How a small helical protein meets a staphylococcal acetyltransferase

The target was an acetyltransferase from Staphylococcus, an enzyme of the kind that moves an acetyl group from a carrier onto another molecule; the chain used may be a single domain of it.

The target's sequence: MTIRCAKDNELKLINKVIPKLFKEAMMVNFDLSDASLRDMSNQLLLQGAKYYVLIEENICKGFVLIDKKTDYLEQQDYGFIYELYVFEGYRRQGFAKKLIYFVNDFFKSQHIGEVRLNVNVQNKARLLYEKVGFQERNITMSMKVVE

The binder was a minibinder of 94 residues, built mostly from helices.

The starting binder's sequence: SRRRRRSQLALLFNLLLLANLVERRMRRGDSEDEILRAARRAVRARDPRADAEGIDTLVRFLLELYRFVGGNPRLFGEIIDQLVQIFYGAAARA

Co-folded model of the target and the binder:
Amino acid sequence: MTIRCAKDNELKLINKVIPKLFKEAMMVNFDLSDASLRDMSNQLLLQGAKYYVLIEENICKGFVLIDKKTDYLEQQDYGFIYELYVFEGYRRQGFAKKLIYFVNDFFKSQHIGEVRLNVNVQNKARLLYEKVGFQERNITMSMKVVE
Amino acid sequence: SRRRRRSQLALLFNLLLLANLVERRMRRGDSEDEILRAARRAVRARDPRADAEGIDTLVRFLLELYRFVGGNPRLFGEIIDQLVQIFYGAAARA
């Protein structure tokens, strides 16, 4: 098993699933074109974010999109996970956890002591994030106005 | 409600694209009018139905932010990063 920076072939594979990732993982049906969704991820790459792929048995099983960011208010750097995806057919086999451990080790090697992500409260991946050690930082709450 | 939700998501989705455009063109010395025209072209190339007033509103907000931080590109970028991260909900399909 290897986790490494994505090469051009893996980037093409990732680009194909980006619209599915947005629709499935963010739990909203955007009325936006697939090209617009792919362009959002491409803009992050232009800013310096990078894809890392999990390869097992010569098969790409999943990926993360990560970058280093600066918290202006707390005056420290942190790692950020923009995208985390395990391809259909390889889910529920611990690959997401392995990708998260890689991200932790990646930023630790750069002397960065915190990794952050955002997740929708209805996304079941939240339970995995909590199990591996993520804690809530900010919560947006809503209440319907009763007429 | 569907139209309002779609418009709000489109504005948030365009934030990263237009923030990069505003920062680069302000550094280049482009006028507000040149930036507005470029922004409309960039968004409509991806979404031909995009509302011009919505695009203009977002661009003017970004210009005000850029001026508020004194044209500091690092501080501008860091504030935009915080806003973009609210939109990105990372999810494992575990």

Everything said here about structure or binding was inferred by computation; none of it was observed at the bench.

The site on the target mixed two characters. Phe22, Phe30, Leu32, Leu37, Met40 and Leu44 gave it a greasy surface, with Phe80 and Tyr82 on neighboring strands. Around that lay charge: Asp31, Asp39 and Asp71 were acidic, and Lys69 was basic. The binder met this site mainly with its first and fourth helices. In the starting design, binder Phe13 sat among Phe22, Leu32, Leu37 and Met40, while binder Arg6, Arg46 and Asp81 formed salt bridges with Asp31, Asp39 and Lys69. This was the first current lead.

The first variant carried L12Q in helix 1 and R46N in helix 2. Its engagement with the target likely faded, so the current lead stayed. Leu12 had made no steady contact with the target, whereas Arg46 had held Asp39 through a salt bridge. Asparagine has no charge to keep that bridge, which may have mattered, but the two mutations were not separated. The model gave no dependable bound arrangement for the variant, so its new contacts could not be read.

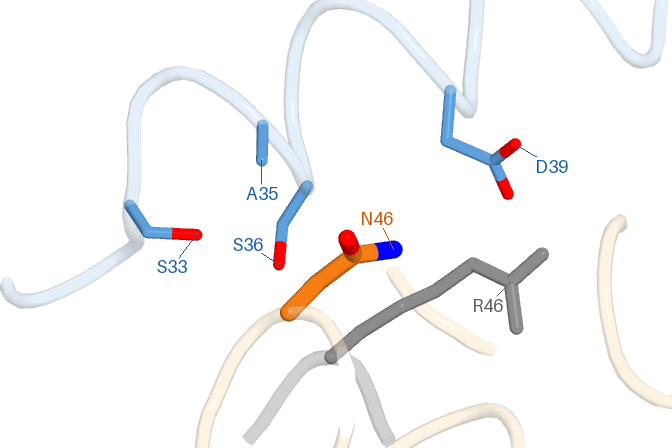
Close-up of R46N, with the old side chain in gray, the new one in orange, and the target's Ser33, Ala35, Ser36 and Asp39 in blue. The close-ups each come from a single predicted structure, whose polar contacts are dashed; some don't hold up in repeat predictions, and the text doesn't count them.

The next variant joined Q85Y in helix 4 to R93W in the loop near the binder's end. Binding after these mutations was predicted to be weaker, and the lead was kept. Gln85 had hydrogen-bonded to target Tyr78 and rested against Phe80, with its backbone bonded to Asn118. Arg93 had touched Tyr85 and sat near Arg91, a like charge. Tyrosine is bulkier than glutamine and may have fitted poorly, but again no reliable pose was available to show it.

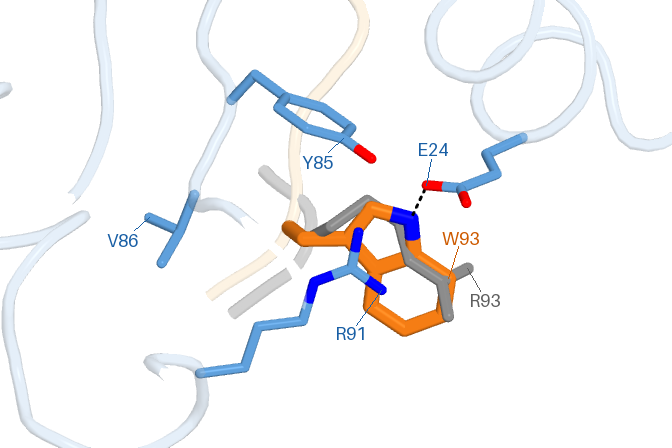
Close-up of R93W with the target's Glu24, Tyr85, Val86 and Arg91.

Then came R46N again, this time with A90K in helix 4 and A92W in the end loop. Probably, the three together left the binder holding the target less tightly, and the lead did not change. Arg46 still had its salt bridge to Asp39 to lose. Ala90 had lain against target Ile81 and Leu117, and Ala92 against Leu84 and Tyr129. A lysine charge beside Ile81 and Leu117 was a plausible problem, though the modeled complex was too uncertain to assign blame.

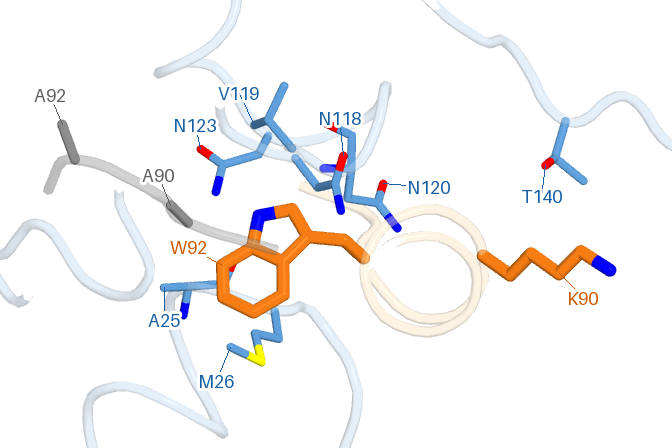
Close-up of A92W and A90K, the variant laid onto the earlier design's pose, with the target's Ala25, Met26, Asn118, Val119, Asn120, Asn123 and Thr140.

The following variant combined F13D in helix 1, G89L in helix 4 and A92I in the end loop. Of the two, the current lead and the variant, the better predicted binder was the current lead. Phe13 had filled a greasy patch made by Phe22, Leu32, Leu37 and Met40, while Gly89 only brushed Met26, Asn118 and Val119. Aspartate would bring a negative charge into that patch, a likely cost. The other two mutations may have contributed, and the new contacts were not resolved.

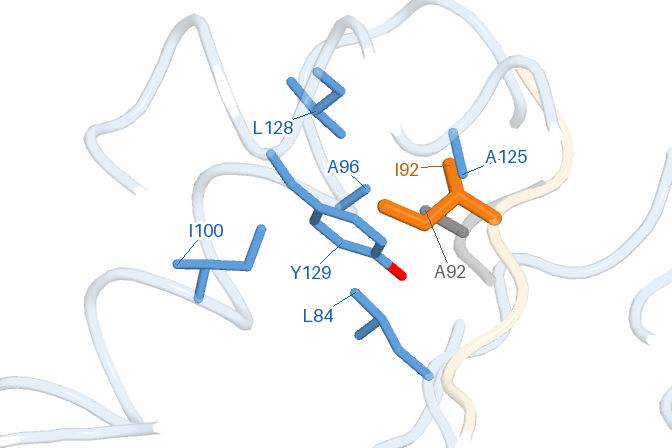
Close-up of A92I with the target's Leu84, Ala96, Ile100, Ala125, Leu128 and Tyr129.

Another variant paired L17R in helix 1 with E78Q in helix 4. Its engagement with the target likely intensified, and both mutations were carried forward. Leu17 had grazed Asp39 and Gln43; Arg17 formed a salt bridge with Asp39 and lay against Gln43. Glu78 had touched Thr70 and Tyr72; Gln78 hydrogen-bonded to Asp71 and to the backbone of Tyr72. Both changes seemed to suit an acidic surface, one by adding positive charge and the other by removing negative charge. Some contacts were lost, including Phe87 with Phe30, and the pair's effects were not isolated.

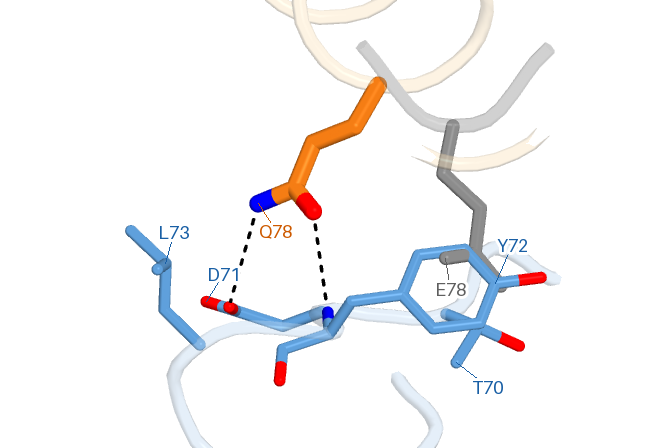
Close-up of E78Q with the target's Thr70, Asp71, Tyr72 and Leu73.

On this new lead, a variant took L12V and F13N, neighbors in helix 1. Binding after the two mutations was predicted to be weaker, so neither was kept. Position 12 made only glancing contact before and after. Phe13 had touched Phe22, Met26, Phe30, Leu32 and Leu37; Asn13 instead hydrogen-bonded to Ser36. One polar bond probably did not repay the loss of so much greasy contact. Binder Asp47 also lost its hydrogen bonds to Ser33 and Ser36.

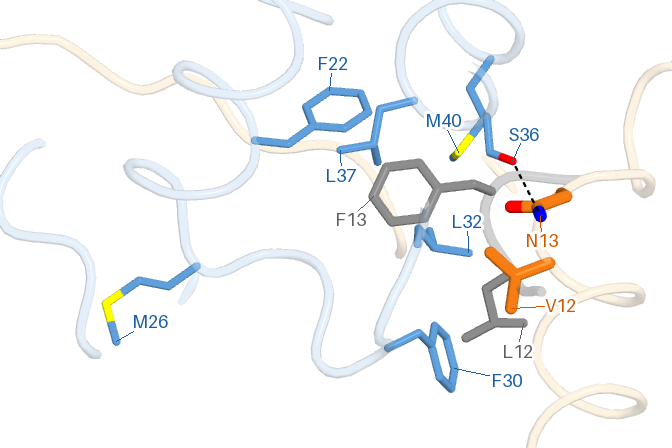
Close-up of F13N and L12V with the target's Phe22, Met26, Phe30, Leu32, Ser36, Leu37 and Met40.

The next variant brought together L16K in helix 1, G89S in helix 4 and A94E in the end loop. Probably, these mutations left the binder holding the target much less tightly, and the lead stood. Leu16 had lain against Gln43, Leu44 and Gln47, whereas Gly89 and Ala94 had made only light contacts. Lysine would place a charge beside Leu44, a possible penalty. The variant's own contacts could not be trusted, and the three changes remained entangled.

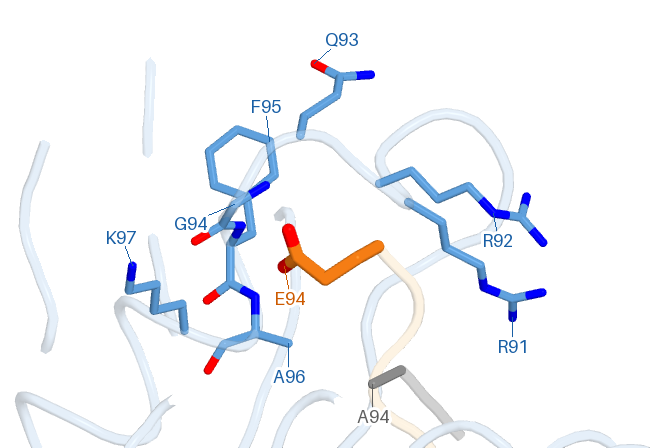
Close-up of A94E, the variant laid onto the earlier design's pose, with the target's Arg91, Arg92, Gln93, Gly94, Phe95, Ala96 and Lys97.

Two asparagines in helix 1 changed next, through N14I and N20Q. Of the two, the current lead and the variant, the better predicted binder was the current lead, by a wide margin. That was hard to explain from the contacts: Asn14 had made none that were steady, and Asn20 only skimmed Gln43. With no dependable pose for the variant, the cause stayed open.

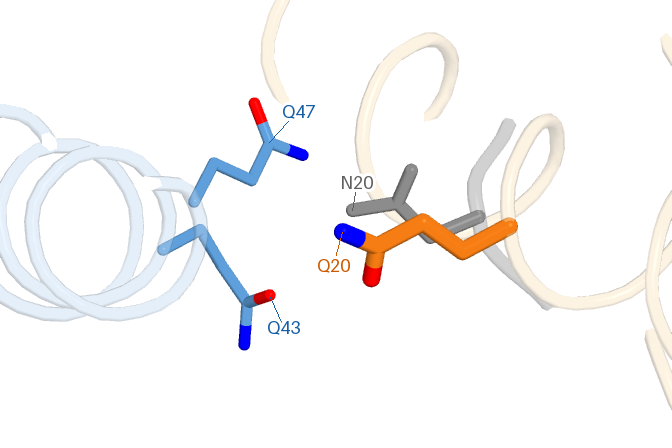
Close-up of N20Q with the target's Gln43 and Gln47.

A further variant carried A10I and N14M in helix 1, and A91I in helix 4. Its engagement with the target likely intensified by a large measure, and all three mutations joined the lead. Ile10 kept Ala10's contact with Leu32, Met14 lightly met Asp39, and position 91 moved from Leu21 to Phe22. The binder also shifted on the target: Arg5 and Arg6 reached Phe30, and Arg2 hydrogen-bonded to the backbone of Asn29. Larger greasy side chains may have suited the surface near Leu32 and Phe22, but the credit belongs to the set.

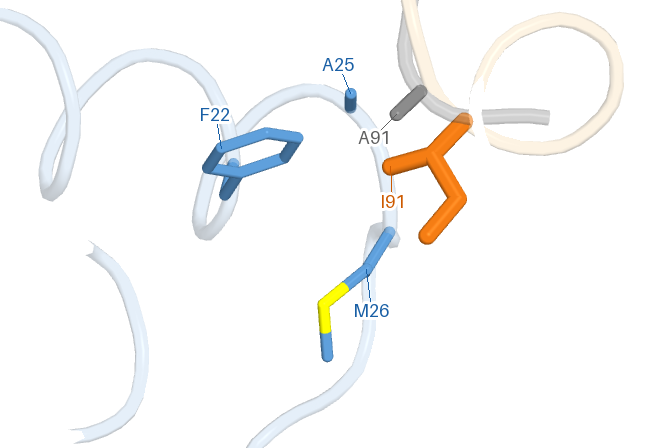
Close-up of A91I, the old binder laid onto the new pose, with the target's Phe22, Ala25 and Met26.

From that lead, a variant took L9Y in helix 1, with F87Y and G89R in helix 4. Binding after the three was predicted to be much weaker, and the lead was unchanged. Leu9 had nestled against Met26, Phe30 and Leu32, and Phe87 against Phe22 and Met40. Gly89 had bonded backbone to backbone with Asn120. Both tyrosines would add a polar group in greasy surroundings, while arginine is far larger than glycine; any of these could have hurt. No trustworthy pose separated them.

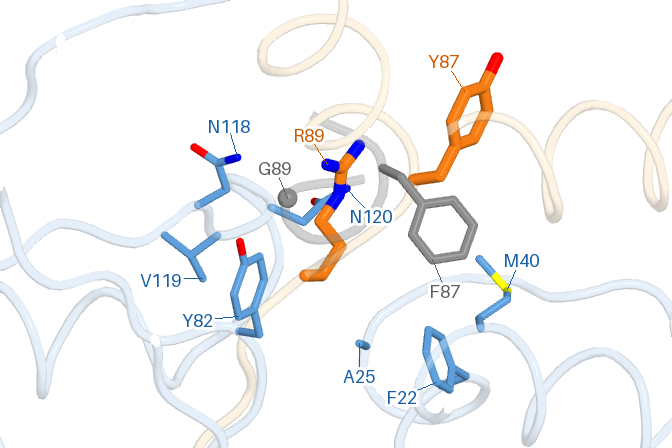
Close-up of G89R and F87Y with the target's Phe22, Ala25, Met40, Tyr82, Asn118, Val119 and Asn120.

R46N then returned, alongside Q82E and I86D in helix 4. Probably, this variant left the binder holding the target more tightly, and it became the current lead. Arg46 had touched Ala35 and bridged Asp39. Asn46 gave up that bridge but lay against Ala35 and Ser36, and its backbone hydrogen-bonded to Ser33. Glu82 lost Gln82's hydrogen bond to Tyr78, Asp86 grazed Asn118 much as Ile86 had, and Met14 gained contact with Asp39. With Arg17 already bridging Asp39, Arg46 may have become dispensable, though its companions differed from those in the earlier tests.

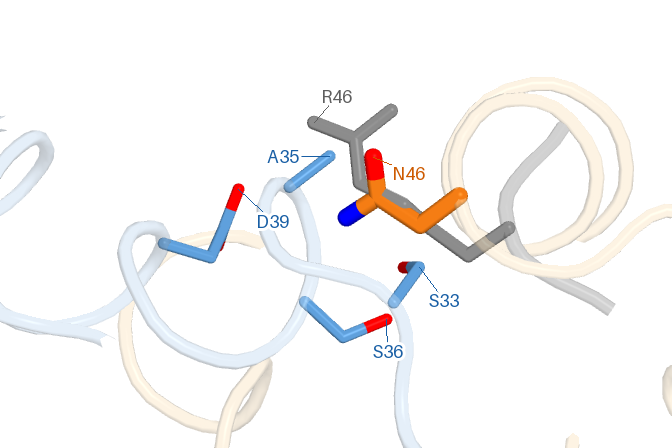
Close-up of R46N in the later lead, with the target's Ser33, Ala35, Ser36 and Asp39.

The next variant held M14H and L16P in helix 1, and Q78A in helix 4. Of the two, the current lead and the variant, the better predicted binder was the current lead, again by a wide margin. Pro16 kept Met40 and Gln43 but lost Leu44. Ala78 still touched Tyr72 but lost the hydrogen bonds to Asp71 and the backbone of Tyr72. His14 merely skimmed Ser36, and Arg2 and Arg5 let go of Phe30. Proline commonly disrupts helices, a likely part of the trouble, but not one that was isolated.

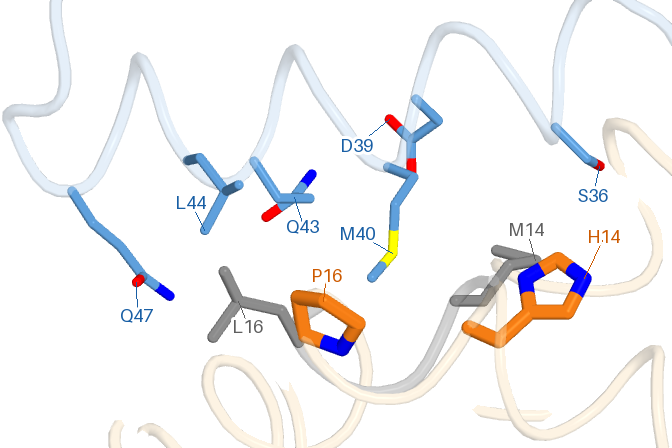
Close-up of L16P and M14H with the target's Ser36, Asp39, Met40, Gln43, Leu44 and Gln47.

After that came N20Y in helix 1, Y88S in helix 4 and R93E in the end loop. The variant's engagement with the target likely faded sharply, so the lead held. Asn20 had hydrogen-bonded to Gln43, and Arg93 had touched Ala25. Tyr88 had done more, lying against Phe22, Met40, Leu44 and Tyr82 and hydrogen-bonding to Glu83. Serine is too small to replace that aromatic surface, which probably contributed. The variant's pose was unresolved.

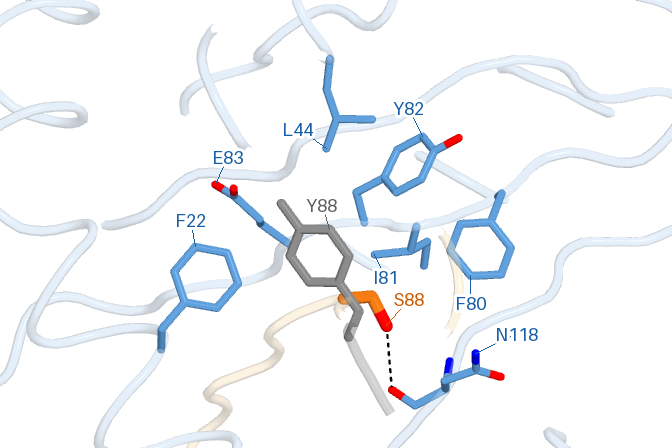
Close-up of Y88S with the target's Phe22, Leu44, Phe80, Ile81, Tyr82, Glu83 and Asn118.

Another variant combined F13K in helix 1, Y88L in helix 4 and R93Y in the end loop. Binding after these mutations was predicted to be much weaker, and none was kept. Phe13 lay against Phe22, Met26, Leu32 and Leu37, and its backbone bonded to that of Met40. Lysine would bring charge into this greasy patch, while leucine could not make Tyr88's hydrogen bond to Glu83. Either loss was a reasonable suspect, as was the change at Arg93, but no dependable new contacts were available.

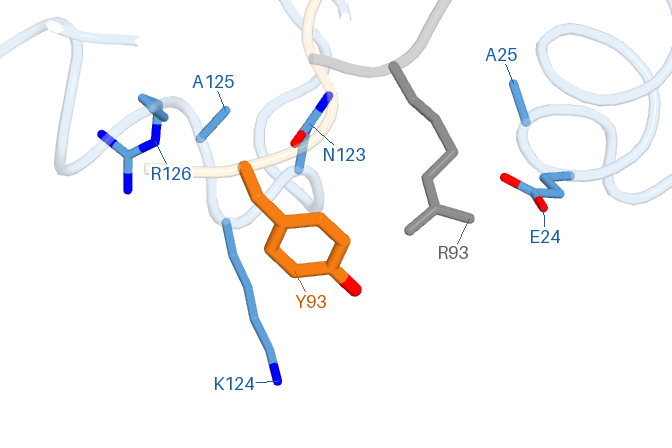
Close-up of R93Y, the variant laid onto the earlier design's pose, with the target's Glu24, Ala25, Asn123, Lys124, Ala125 and Arg126.

The following variant placed F13S in helix 1, with V84E and D86I in helix 4. Probably, it left the binder holding the target far less tightly, and the lead remained. Phe13 had the same greasy neighbors as before, and Val84 lay against Met40, Leu44 and Tyr82. Serine offers much less surface than phenylalanine, and glutamate adds charge beside Met40 and Leu44, so both may have cost binding. Asp86 had only grazed Asn118. The mutations could not be judged singly.

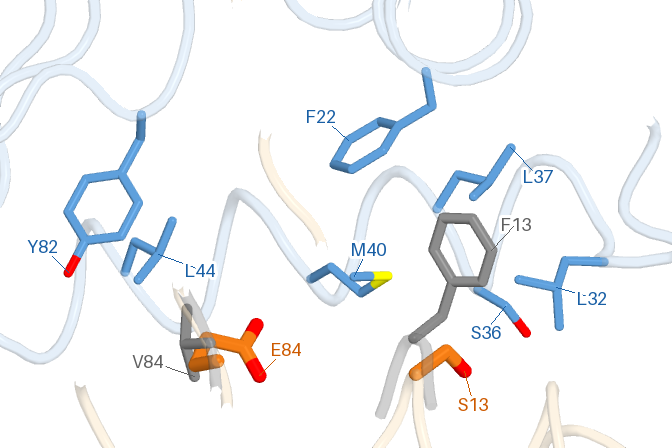
Close-up of F13S and V84E with the target's Phe22, Leu32, Ser36, Leu37, Met40, Leu44 and Tyr82.

Next were G54E in helix 3 and F76Y in helix 4. Of the two, the current lead and the variant, the better predicted binder was the variant, which took over as lead. Neither position had a steady target contact before or after, so the interface did not explain the gain. Glutamate generally suits a helix better than glycine, so a steadier binder was one possibility, but only that.

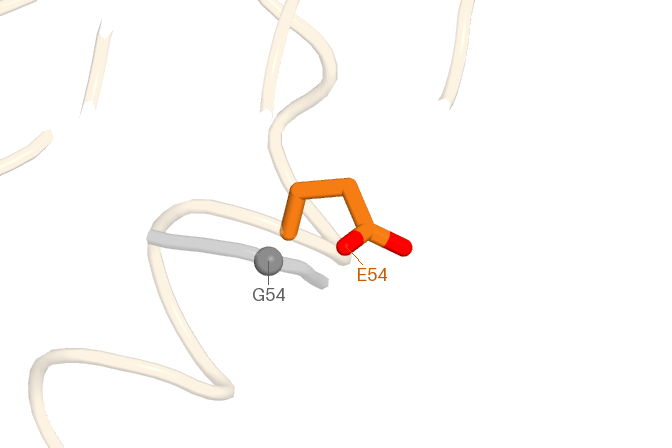
Close-up of G54E, with no target residue close enough to be drawn.

The last variant took N46D in helix 2 and R74W in helix 4. Its engagement with the target likely faded, and the lead was retained. Asn46 had hydrogen-bonded to Asp39; Asp46 instead put a second negative charge near it and lost contact with Ser36, although its backbone bond to Ser33 survived. Repulsion was the likely reason. Trp74 still touched Tyr72, as Arg74 had, so that contact showed no clear harm.

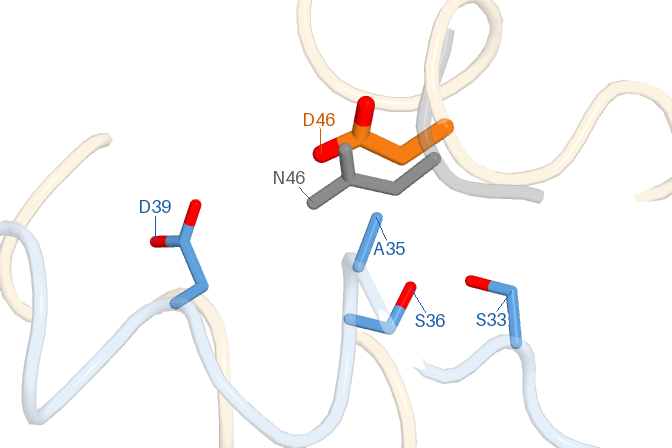
Close-up of N46D with the target's Ser33, Ala35, Ser36 and Asp39.

The overall best was therefore the lead that had gained G54E and F76Y. It also carried A10I, N14M, L17R, R46N, E78Q, Q82E, I86D and A91I, and its predicted binding was far stronger than the starting design's.

The final binder's sequence: SRRRRRSQLILLFMLLRLANLVERRMRRGDSEDEILRAARRAVRANDPRADAEEIDTLVRFLLELYRFVGGNPRLYGQIIDELVQDFYGAIARA

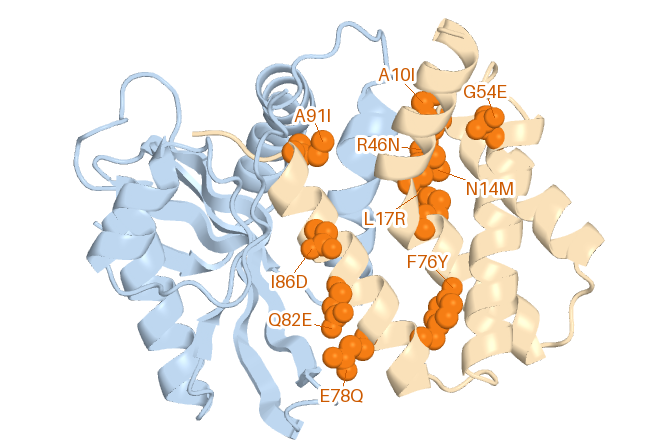
The whole final complex, with the target in pale blue, the binder in pale orange, and the side chains that differ from the start as orange spheres.

What, then, did the predictions favor against this target? First, a greasy core. Phe13 was the clearest case: aspartate, asparagine, lysine and serine were all tried there, and every variant lost, though always with other mutations present. Leu9, Leu16, Val84, Phe87 and Tyr88 served the same surface, around Phe22, Leu32, Met40 and Leu44. Large greasy or aromatic side chains looked best there, and charge, proline or small polar replacements looked risky. Tyr88 seemed to need both its ring and its hydrogen bond to Glu83, since serine and leucine both appeared in losing variants.

Second, charge matched to the rim. Arg17 suited Asp39, Gln78 suited Asp71 and the backbone of Tyr72, and Asp81 paired with Lys69, although position 81 was never varied. At position 46, asparagine lost twice before appearing in a winning set, so its value seemed to depend on the rest of the binder; aspartate, facing Asp39, was best avoided.

Third, caution where the evidence was tangled. Substitutions at Gly89 and Arg93 appeared only in losing variants, which favors leaving both alone without proving either essential. And the gain with G54E and F76Y was a reminder that predicted binding can improve through residues that never touch the target.